Side-chain changes in an antibody Fv against a Flavobacterium helix-turn-helix protein

The target was a Cro/C1-type HTH DNA-binding domain-containing protein from Flavobacterium, possibly just one domain of it. The site was a mostly helical surface with adjoining loops, mixing charged and hydrophobic side chains.

Target sequence: MQSELDNIKETLTERIRILFMEQHNGNKLQFAKKVGCDEKTLRLVFDKNQGMTMNLFFKIAHALKVEPSELIKDLKIDFENDI

Starting Fv: VH: QVQLVQSGAEVRKPGASVKVSCKASGDTSRTNSISWVRQAPGQGLEWMGSIVPTFGTTAYAQKFQGRVTITADESTSTAYMELSSLRSEDTAIYYCARANPKSFAFDSWGKGTLVTVSS VL: DIQMTQSPSTLSASIGDRVTITCRASEGVENYLAWYQQKPGKAPKLLIYKASNLESGAPSRFSGSGSGTDFTLTISSLQPDDFATYYCQQGGFGPFTFGGGTKLEIK

A model of the two together, with the target as the first chain:
């Protein structure tokens, strides 16, 4: 369960990171301003695989101009082990 | 591991367009960035642009803005690069390469497609 | 765009030498710096990623160092297979950009 959640967080972070780099010329400060967070918050998510709040998630999706559903598409938790 | 298979060599006249393909196999990750990098004879490497196929997001080097179009077809795992208004200095080997999503290093490269532009 | 300046452009060296190649970015790229080896007629091959991490399968005589704007690639004891052209590449800011290359030749 915990390693599965860590993989999901890393995959989501990877999607956000690559979109940020392709769209924003790597300007982390400008991106943090668009998101409405400080740069330290983004570093913790990107570099430390720290989880994000739903509020931060939606702000990031908005700043990237991507539907939140597309960011989480095909992220699956294996429920068969729990059933 | 991703393997990138590129289309064959092309010859064009100045003013024409060329479209090169790059098919990915082995890695079906939808978050990969596919980039196009060219190398003129005896010259260095020059990044042309990238696409994130899952989102259709593209970025282009300023030098190629307006002449290059990069697209992807997720159903065939294939990316395309089209370069228009060809000039003789566009004669080069055109590589596709996959950027690793954590390091943004190009850890997989196609073998290259020679495009020759001659009058 | 971040400009990558590589030096030297050409380097002559003998087998067994310690070789250092440098790369400077016009702006900070953190540790998102890669090194490639290219031999004639072949695609580039990744050697070092994130400034200092050796790519799987690359010889241990290669090492990378640096962060921010100044980076080095070191070959501790040059081997015949190491005569090639080397490129740095940044992925930390803006579009990906390459250095101009360093051709490593036998003396």
């Amino acid at each position: 369960m915990q390693s599965e959640l860590d993989n999901i967080k890393e995959t989501l972070t990877e999607r956000i990171r690559i979109l940020f780099m392709e769209q924003h010329n790597g300007n982390k400060l400008q991106f943090a301003k668009k998101v409405g967070c400080d740069e330290k918050t983004l570093r913790l998510v990107f570099d430390k695989n720290q989880g994000m709040t739903m509020n931060l998630f939606f702000k990031i999706a908005h700043a990237l101009k991507v539907e939140p559903s597309e960011l989480i598409k095909d992220l699956k938790i294996d429920f068969e082990n729990d059933i | 591991q991703v393997q990138l298979v590129q289309s064959g060599a092309e010859v064009r006249k100045p003013g024409a367009s060329v479209k090169v393909s790059c098919k990915a196999s082995g890695d079906t990750s939808r978050t990969n960035s596919i980039s196009w990098v060219r190398q003129a004879p005896g010259q260095g490497l020059e990044w042309m642009g990238s696409i994130v196929p899952t989102f259709g997001t593209t970025a282009y080097a300023q030098k190629f803005q307006g002449r290059v179009t990069i697209t992807a077809d997720e159903s065939t795992s294939t990316a395309y690069m089209e370069l228009s208004s060809l000039r003789s200095e566009d004669t080069a080997i055109y590589y596709c390469a996959r950027a690793n999503p954590k390091s943004f290093a190009f850890d997989s490269w196609g073998k290259g497609t020679l495009v020759t532009v001659s009058s | 765009d971040i400009q990558m300046t590589q030096s030297p452009s050409t380097l002559s060296a003998s087998i067994g030498d310690r070789v250092t190649i440098t790369c400077r970015a016009s702006e900070g790229v953190e540790n998102y710096l890669a090194w490639y080896q290219q031999k004639p007629g072949k695609a580039p091959k990744l050697l070092i990623y994130k400034a200092s991490n050796l790519e799987s399968g690359a010889p241990s005589r290669f090492s990378g160092s640096g962060s921010g704007t100044d980076f080095t690639l070191t070959i501790s004891s040059l081997q015949p297979d190491d005569f090639a052209t080397y490129y740095c590449q940044q992925g930390g800011f803006g579009p990906f950009t390459f250095g101009g290359g360093t051709k490593l030749e036998i003396k």

Every structure and outcome here was computed, and nothing was measured. H: and L: mark the antibody's heavy and light chains, each numbered sequentially, and residues without a prefix belong to the target.

In the starting model, H:T31 lay against R15, H:S33 and H:V52 met I18 and E22, and H:F55 covered L19, V66, E70 and L71. In CDR-H3, H:P101 touched E14, H:K102 formed salt bridges with E10 and E14, and H:F104 rested on R17, I18 and M21. L:E30 paired with K28, L:F93 contacted G26 and N27, and L:G94 made a backbone hydrogen bond with N25. This was the first working design, and each step was built on and compared with the working design of the moment.

Step 1, H:F55->L, was disfavored by the calculation. The CDR-H2 phenylalanine had spanned L19, V66, E70 and L71, whereas the leucine variant could not be placed reliably. Leucine is also hydrophobic, but it probably covered less of this broad patch.

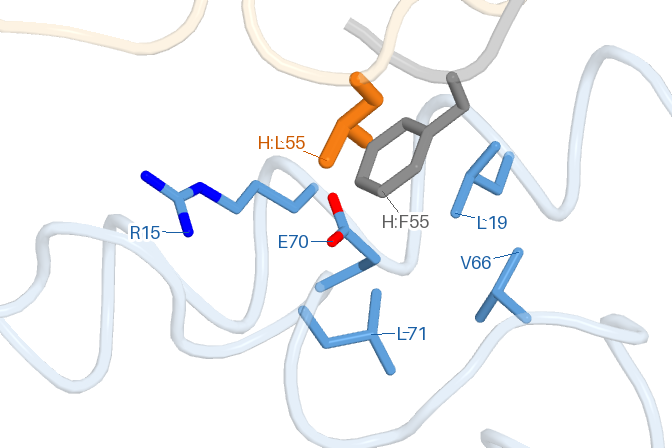
H:F55->L near R15, L19, V66, E70 and L71, with the old side chain gray, the new one orange and target residues blue. Only one of the repeated predictions is pictured each time, with dashes for its possible hydrogen bonds; the text goes by what most predictions agree on, which may be fewer bonds.

Step 2 tried H:T58->R, which the calculation disfavored. This CDR-H2 threonine had only grazed E22. Arginine could in principle pair with a glutamate, but no dependable pose emerged, and so faint a contact does not explain the loss.

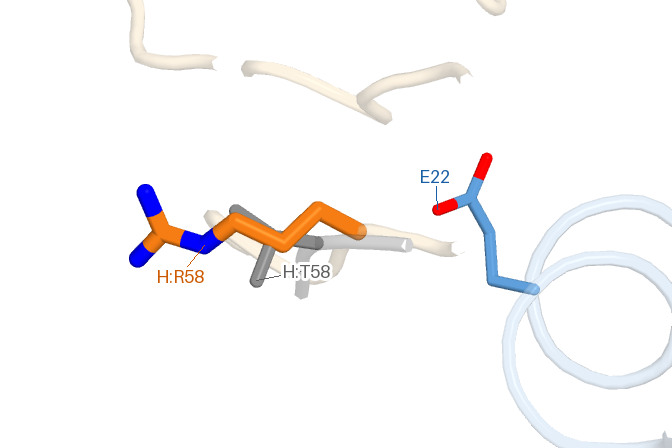
H:T58->R beside E22.

Step 3 combined H:S33->T, H:S50->R and H:V52->P and was strongly disfavored. H:S33 had touched I18 and hydrogen-bonded to E22, H:V52 had leaned on both, and H:S50 had just reached E22. The variant's placement was uncertain. Crowding around E22 or a proline-strained CDR-H2 could have been responsible, but the mutations cannot be separated.

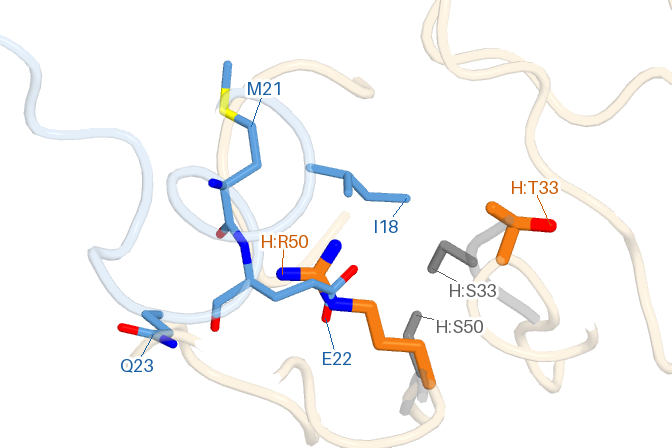
H:S33->T and H:S50->R near I18, M21, E22 and Q23, overlaid on the earlier pose.

In step 4, H:K102->Y, H:F104->L and L:E30->I were heavily disfavored as a set. They removed the charges that paired with E10, E14 and K28 and shrank the side chain lying over R17, I18 and M21. No convincing complex was predicted, and any of those losses may have contributed.

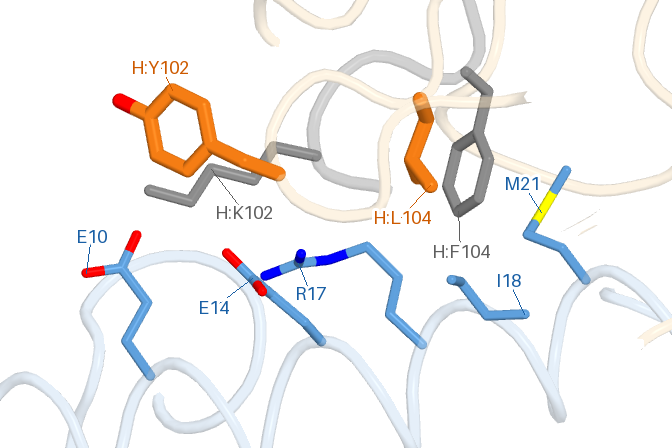
H:K102->Y and H:F104->L with E10, E14, R17, I18 and M21.

Step 5, H:F55->P, was disfavored. The ring's contacts with L19, V66, E70 and L71 gave way to an unsettled model. Proline has little reach and restricts the backbone, so it was probably a poor substitute on this patch.

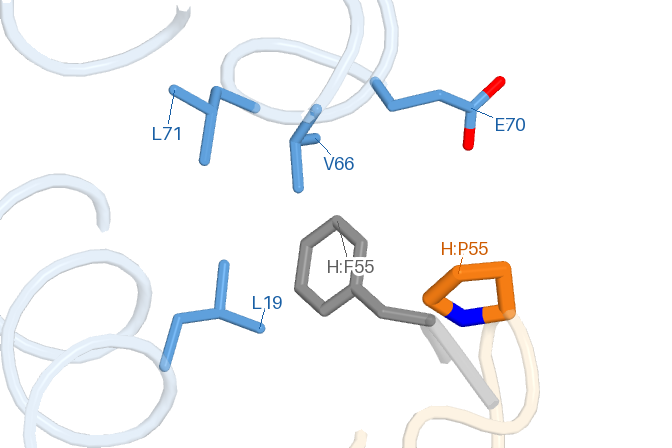
H:F55->P near L19, V66, E70 and L71, overlaid on the earlier pose.

Step 6 made L:G92->D, and the calculation went against it. The CDR-L3 glycine had skimmed M21 and G26, and the variant had no reliable pose. Aspartate may have put charge and bulk where neither fitted.

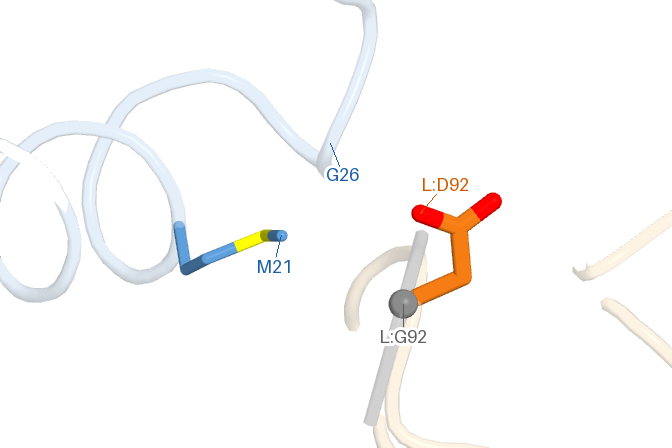
L:G92->D near M21 and G26, overlaid on the earlier pose.

Step 7 brought together H:F55->L, L:F93->S and L:G94->K. The calculation favored it, and it became the working design. H:L55 kept only L19 from the ring's patch. L:S93 sat against N25 instead of G26 and N27, while L:K94 retained a backbone hydrogen bond to N25 and added a salt bridge with E22. Elsewhere, H:P101 gained contact with I18 as H:S33 and H:F104 lost it, and L:Y32 hydrogen-bonded to D47. Since the leucine alone had been disfavored, the CDR-L3 pair probably supplied the gain, plausibly helped by the new charge pairing.

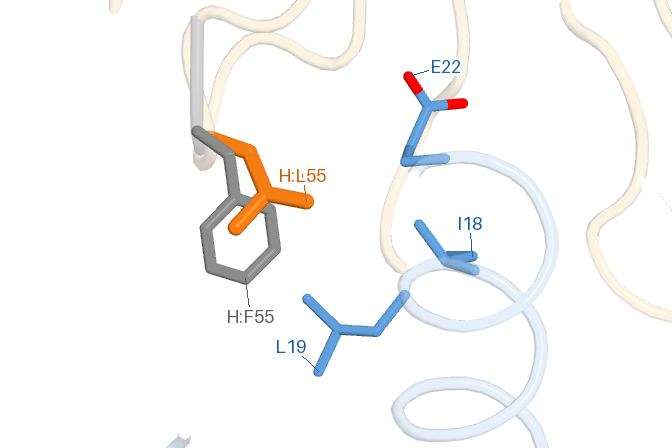
H:F55->L with I18, L19 and E22, the old binder overlaid on the new pose.

Step 8, the reversal L:S93->F, was strongly disfavored. Serine had fitted against N25, and with the ring back the Fv had no well-defined placement. Phenylalanine had been tolerated in the starting design, so its bulk may have been a problem specifically in the altered interface, with L:K94 next door.

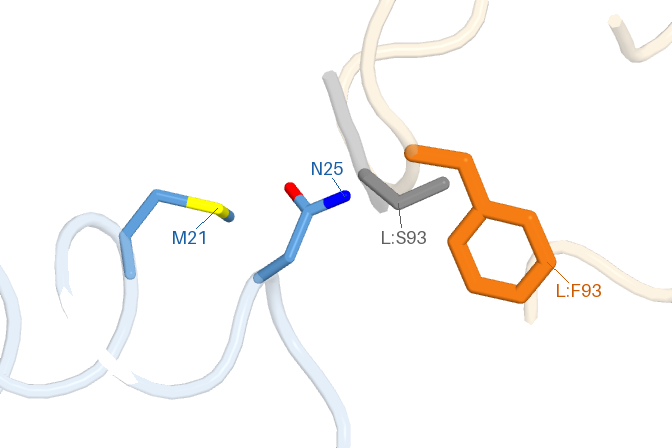
L:S93->F near M21 and N25, overlaid on the earlier pose.

Step 9 made H:T31->S, H:L55->F and H:T57->N, a combination that was favored and carried forward. H:T31 had by then been touching I18, whereas the serine lay against E14 and R15. The restored phenylalanine reached beyond L19 to V66 and E70. H:N57 traded the threonine's hydrogen bond to E22 for packing against E22 and Q23. H:R30 also gained a hydrogen bond to the E70 backbone and pressed against R15 despite their like charges. The ring's wider coverage was consistent with step 1, though no single mutation can be credited.

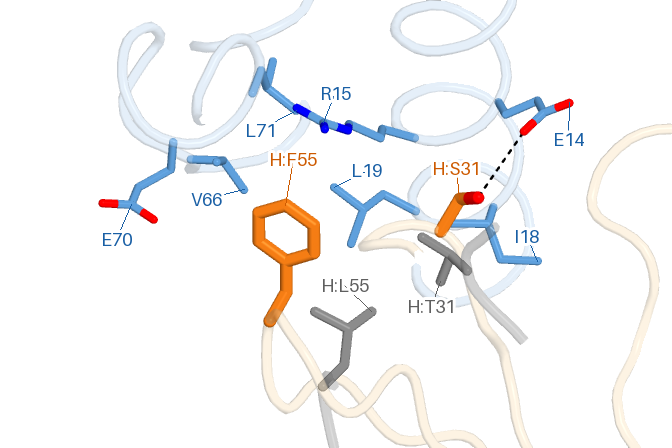
H:L55->F and H:T31->S with E14, R15, I18, L19, V66, E70 and L71.

Step 10 was H:N57->L, disfavored by a wide margin. Asparagine had nestled against E22 and Q23, and the leucine variant could not be positioned with confidence. The two are similar in size, and threonine had also served here, which suggests that this spot needed polarity.

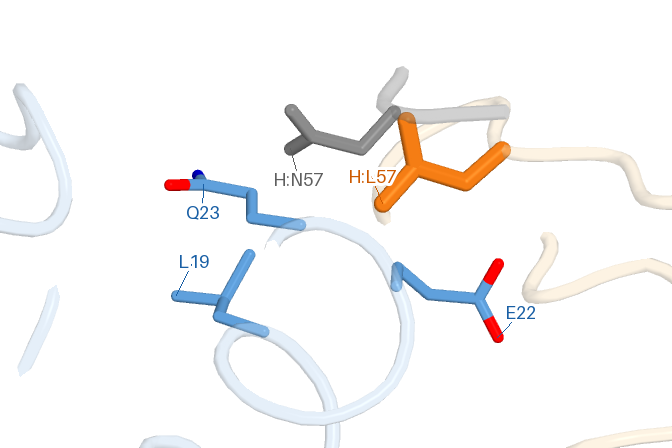
H:N57->L near L19, E22 and Q23.

In step 11, L:S93->Y was sharply disfavored. The serine was now hydrogen-bonded to the N25 backbone, and tyrosine yielded no trustworthy pose. Its hydroxyl sits at the far end of a ring, so, as in step 8, bulk was the likely trouble.

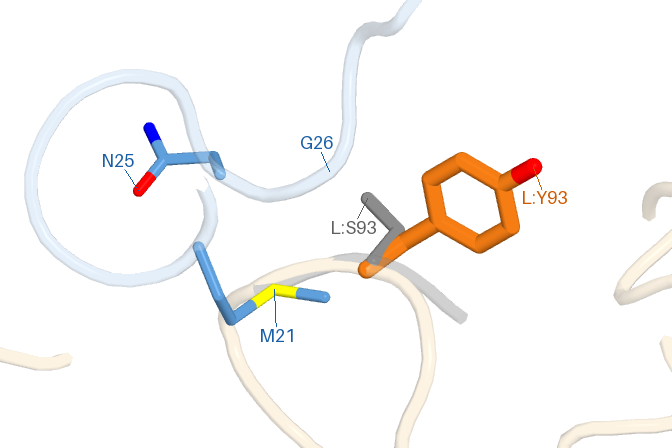
L:S93->Y near M21, N25 and G26, overlaid on the earlier pose.

Step 12 tested H:V52->W, which the calculation strongly disfavored. Valine had fitted against I18 and E22, while the variant's pose was unresolved. The much larger indole probably had no room against the helix.

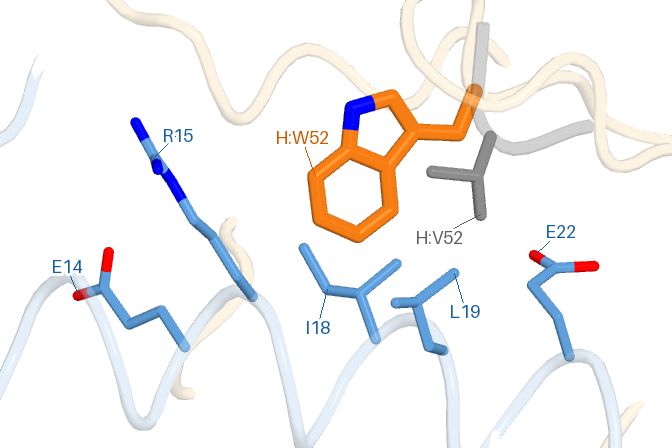
H:V52->W among E14, R15, I18, L19 and E22.

Step 13 joined H:S31->Q, H:I51->V and H:F55->L and was heavily disfavored. It lengthened the residue against E14 and R15, trimmed one whose backbone bonded to E22, and removed the ring from L19, V66 and E70. No firm pose resulted. Step 1 makes the leucine a suspect, but step 7 had accommodated it, so the cause remains open.

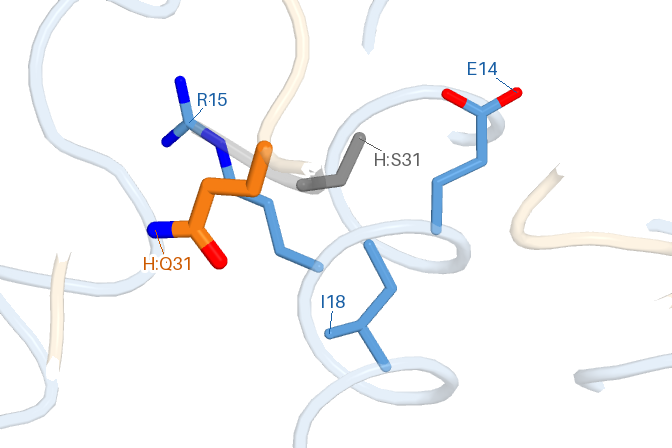
H:S31->Q near E14, R15 and I18.

Step 14, with H:R30->Q, H:S50->M and H:A99->W, was also strongly disfavored. H:R30 had made a salt bridge and a hydrogen bond with E70 while lying against the like-charged R15 and K73. H:S50 had hydrogen-bonded to E22, and H:A99 had brushed I18. The variant lacked a dependable placement. Any relief of repulsion may have been outweighed by lost polar bonds or added bulk.

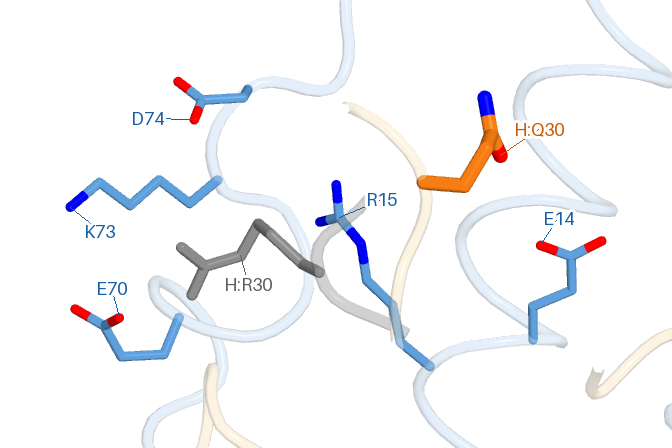
H:R30->Q near E14, R15, E70, K73 and D74, overlaid on the earlier pose.

For step 15, the mutations were H:S31->T, H:V52->L and L:Y32->G, and the calculation came down hard against them. They enlarged the residues facing E14 and R15 and facing I18 and E22, and deleted the side chain at the position bonded to D47. The resulting complex was too uncertain to read. Threonine had been tolerated earlier, which casts more suspicion on the other two without isolating either.

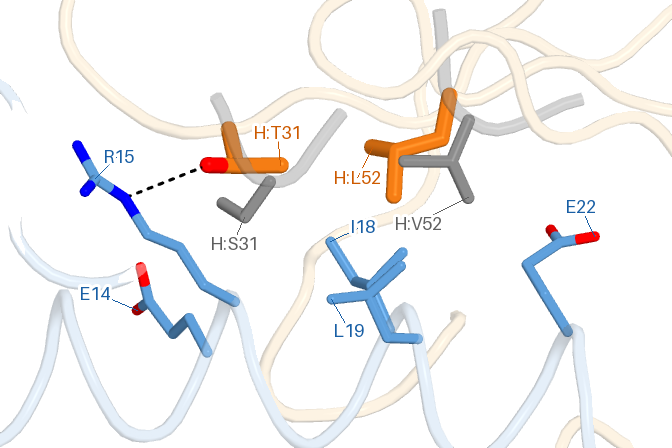
H:S31->T and H:V52->L with E14, R15, I18, L19 and E22.

Step 16, L:F96->W, was favored and entered the working design. Both rings lay against M21, so the partner did not change. Methionine packs well on aromatic faces, and the broader indole may have covered it more fully.

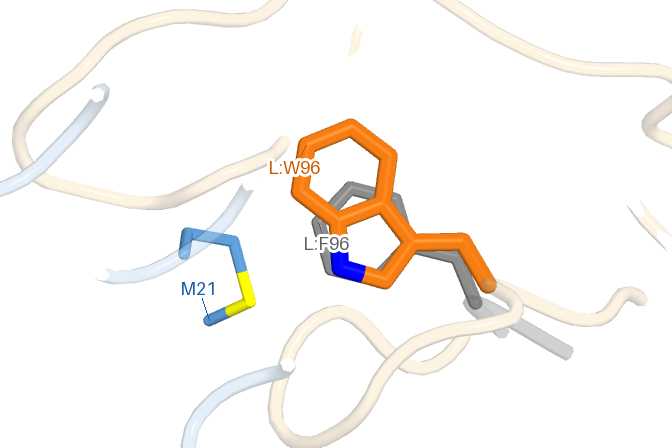
L:F96->W beside M21.

Step 17 introduced H:F55->N, which was disfavored. Asparagine gave up L19, V66 and E70 for a hydrogen bond to the E22 backbone, and the pose shifted. H:N57 gained hydrogen bonds to the E22 backbone and N25, and L:E30 paired with R17, while H:R30 lost its contact with R15 and its bond to the E70 backbone. The new polar contacts apparently did not make up for what was lost.

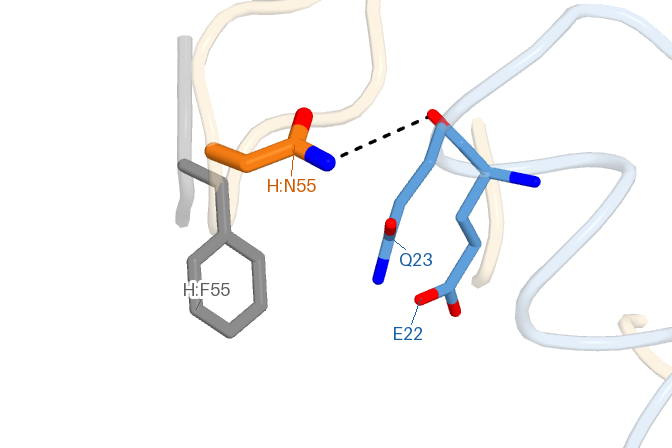
H:F55->N near E22 and Q23, the old binder overlaid on the new pose.

Step 18 was H:S29->P, which the calculation favored, so it was kept. Neither residue touched the target consistently, so contacts do not explain the gain. Proline may have stiffened CDR-H1 just ahead of H:R30 and H:S31.

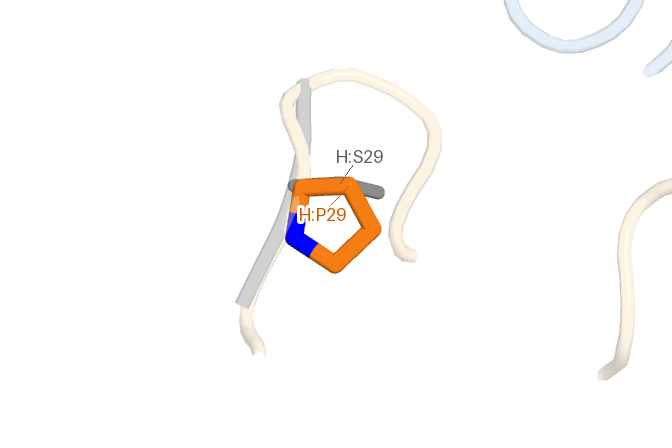
H:S29->P, with no target residue near enough to be drawn.

That design was the best overall, strongly favored over the start and with a confidently predicted interface. It carried H:S29->P, H:T31->S, H:T57->N, L:F93->S, L:G94->K and L:F96->W.

Final Fv: VH: QVQLVQSGAEVRKPGASVKVSCKASGDTPRSNSISWVRQAPGQGLEWMGSIVPTFGNTAYAQKFQGRVTITADESTSTAYMELSSLRSEDTAIYYCARANPKSFAFDSWGKGTLVTVSS VL: DIQMTQSPSTLSASIGDRVTITCRASEGVENYLAWYQQKPGKAPKLLIYKASNLESGAPSRFSGSGSGTDFTLTISSLQPDDFATYYCQQGGSKPWTFGGGTKLEIK

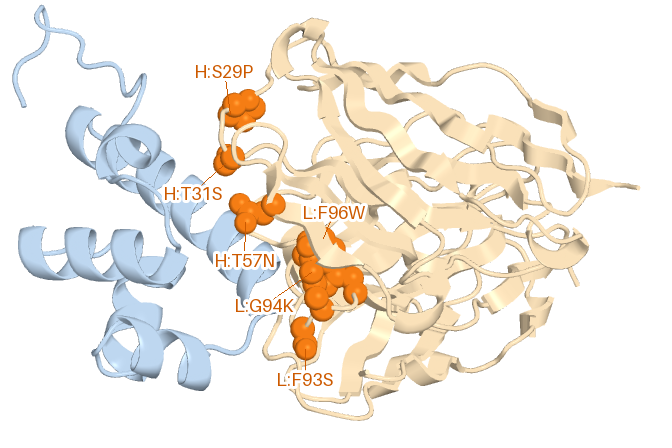
The final complex, with the target pale blue, the binder pale orange and side chains that differ from the start as orange spheres.

For this target, the predictions favor hydrophobic cover in three places: H:F55 over L19, V66, E70 and L71; H:V52, H:P101 and H:F104 around I18; and H:F104 with L:W96 on M21. They favor compact or polar neighbors around E22, where H:S50 and the H:I51 backbone made hydrogen bonds, H:N57 packed and L:K94 supplied a positive charge. Beside that lysine, a small L:S93 suited the N25 backbone, and proline was preferred at H:29, off the interface. The best model also paired H:K102 with E10 and E14, H:R30 with E70, and L:E30 with K28 and R43, although none of these was tested alone.

The predictions argue against replacing the H:F55 ring with smaller residues, putting tryptophan at H:52 or leucine at H:57, and returning an aromatic to L:93 once L:K94 is present. Adding arginine at H:58 or aspartate at L:92, both at the edge of contact, was likewise disfavored.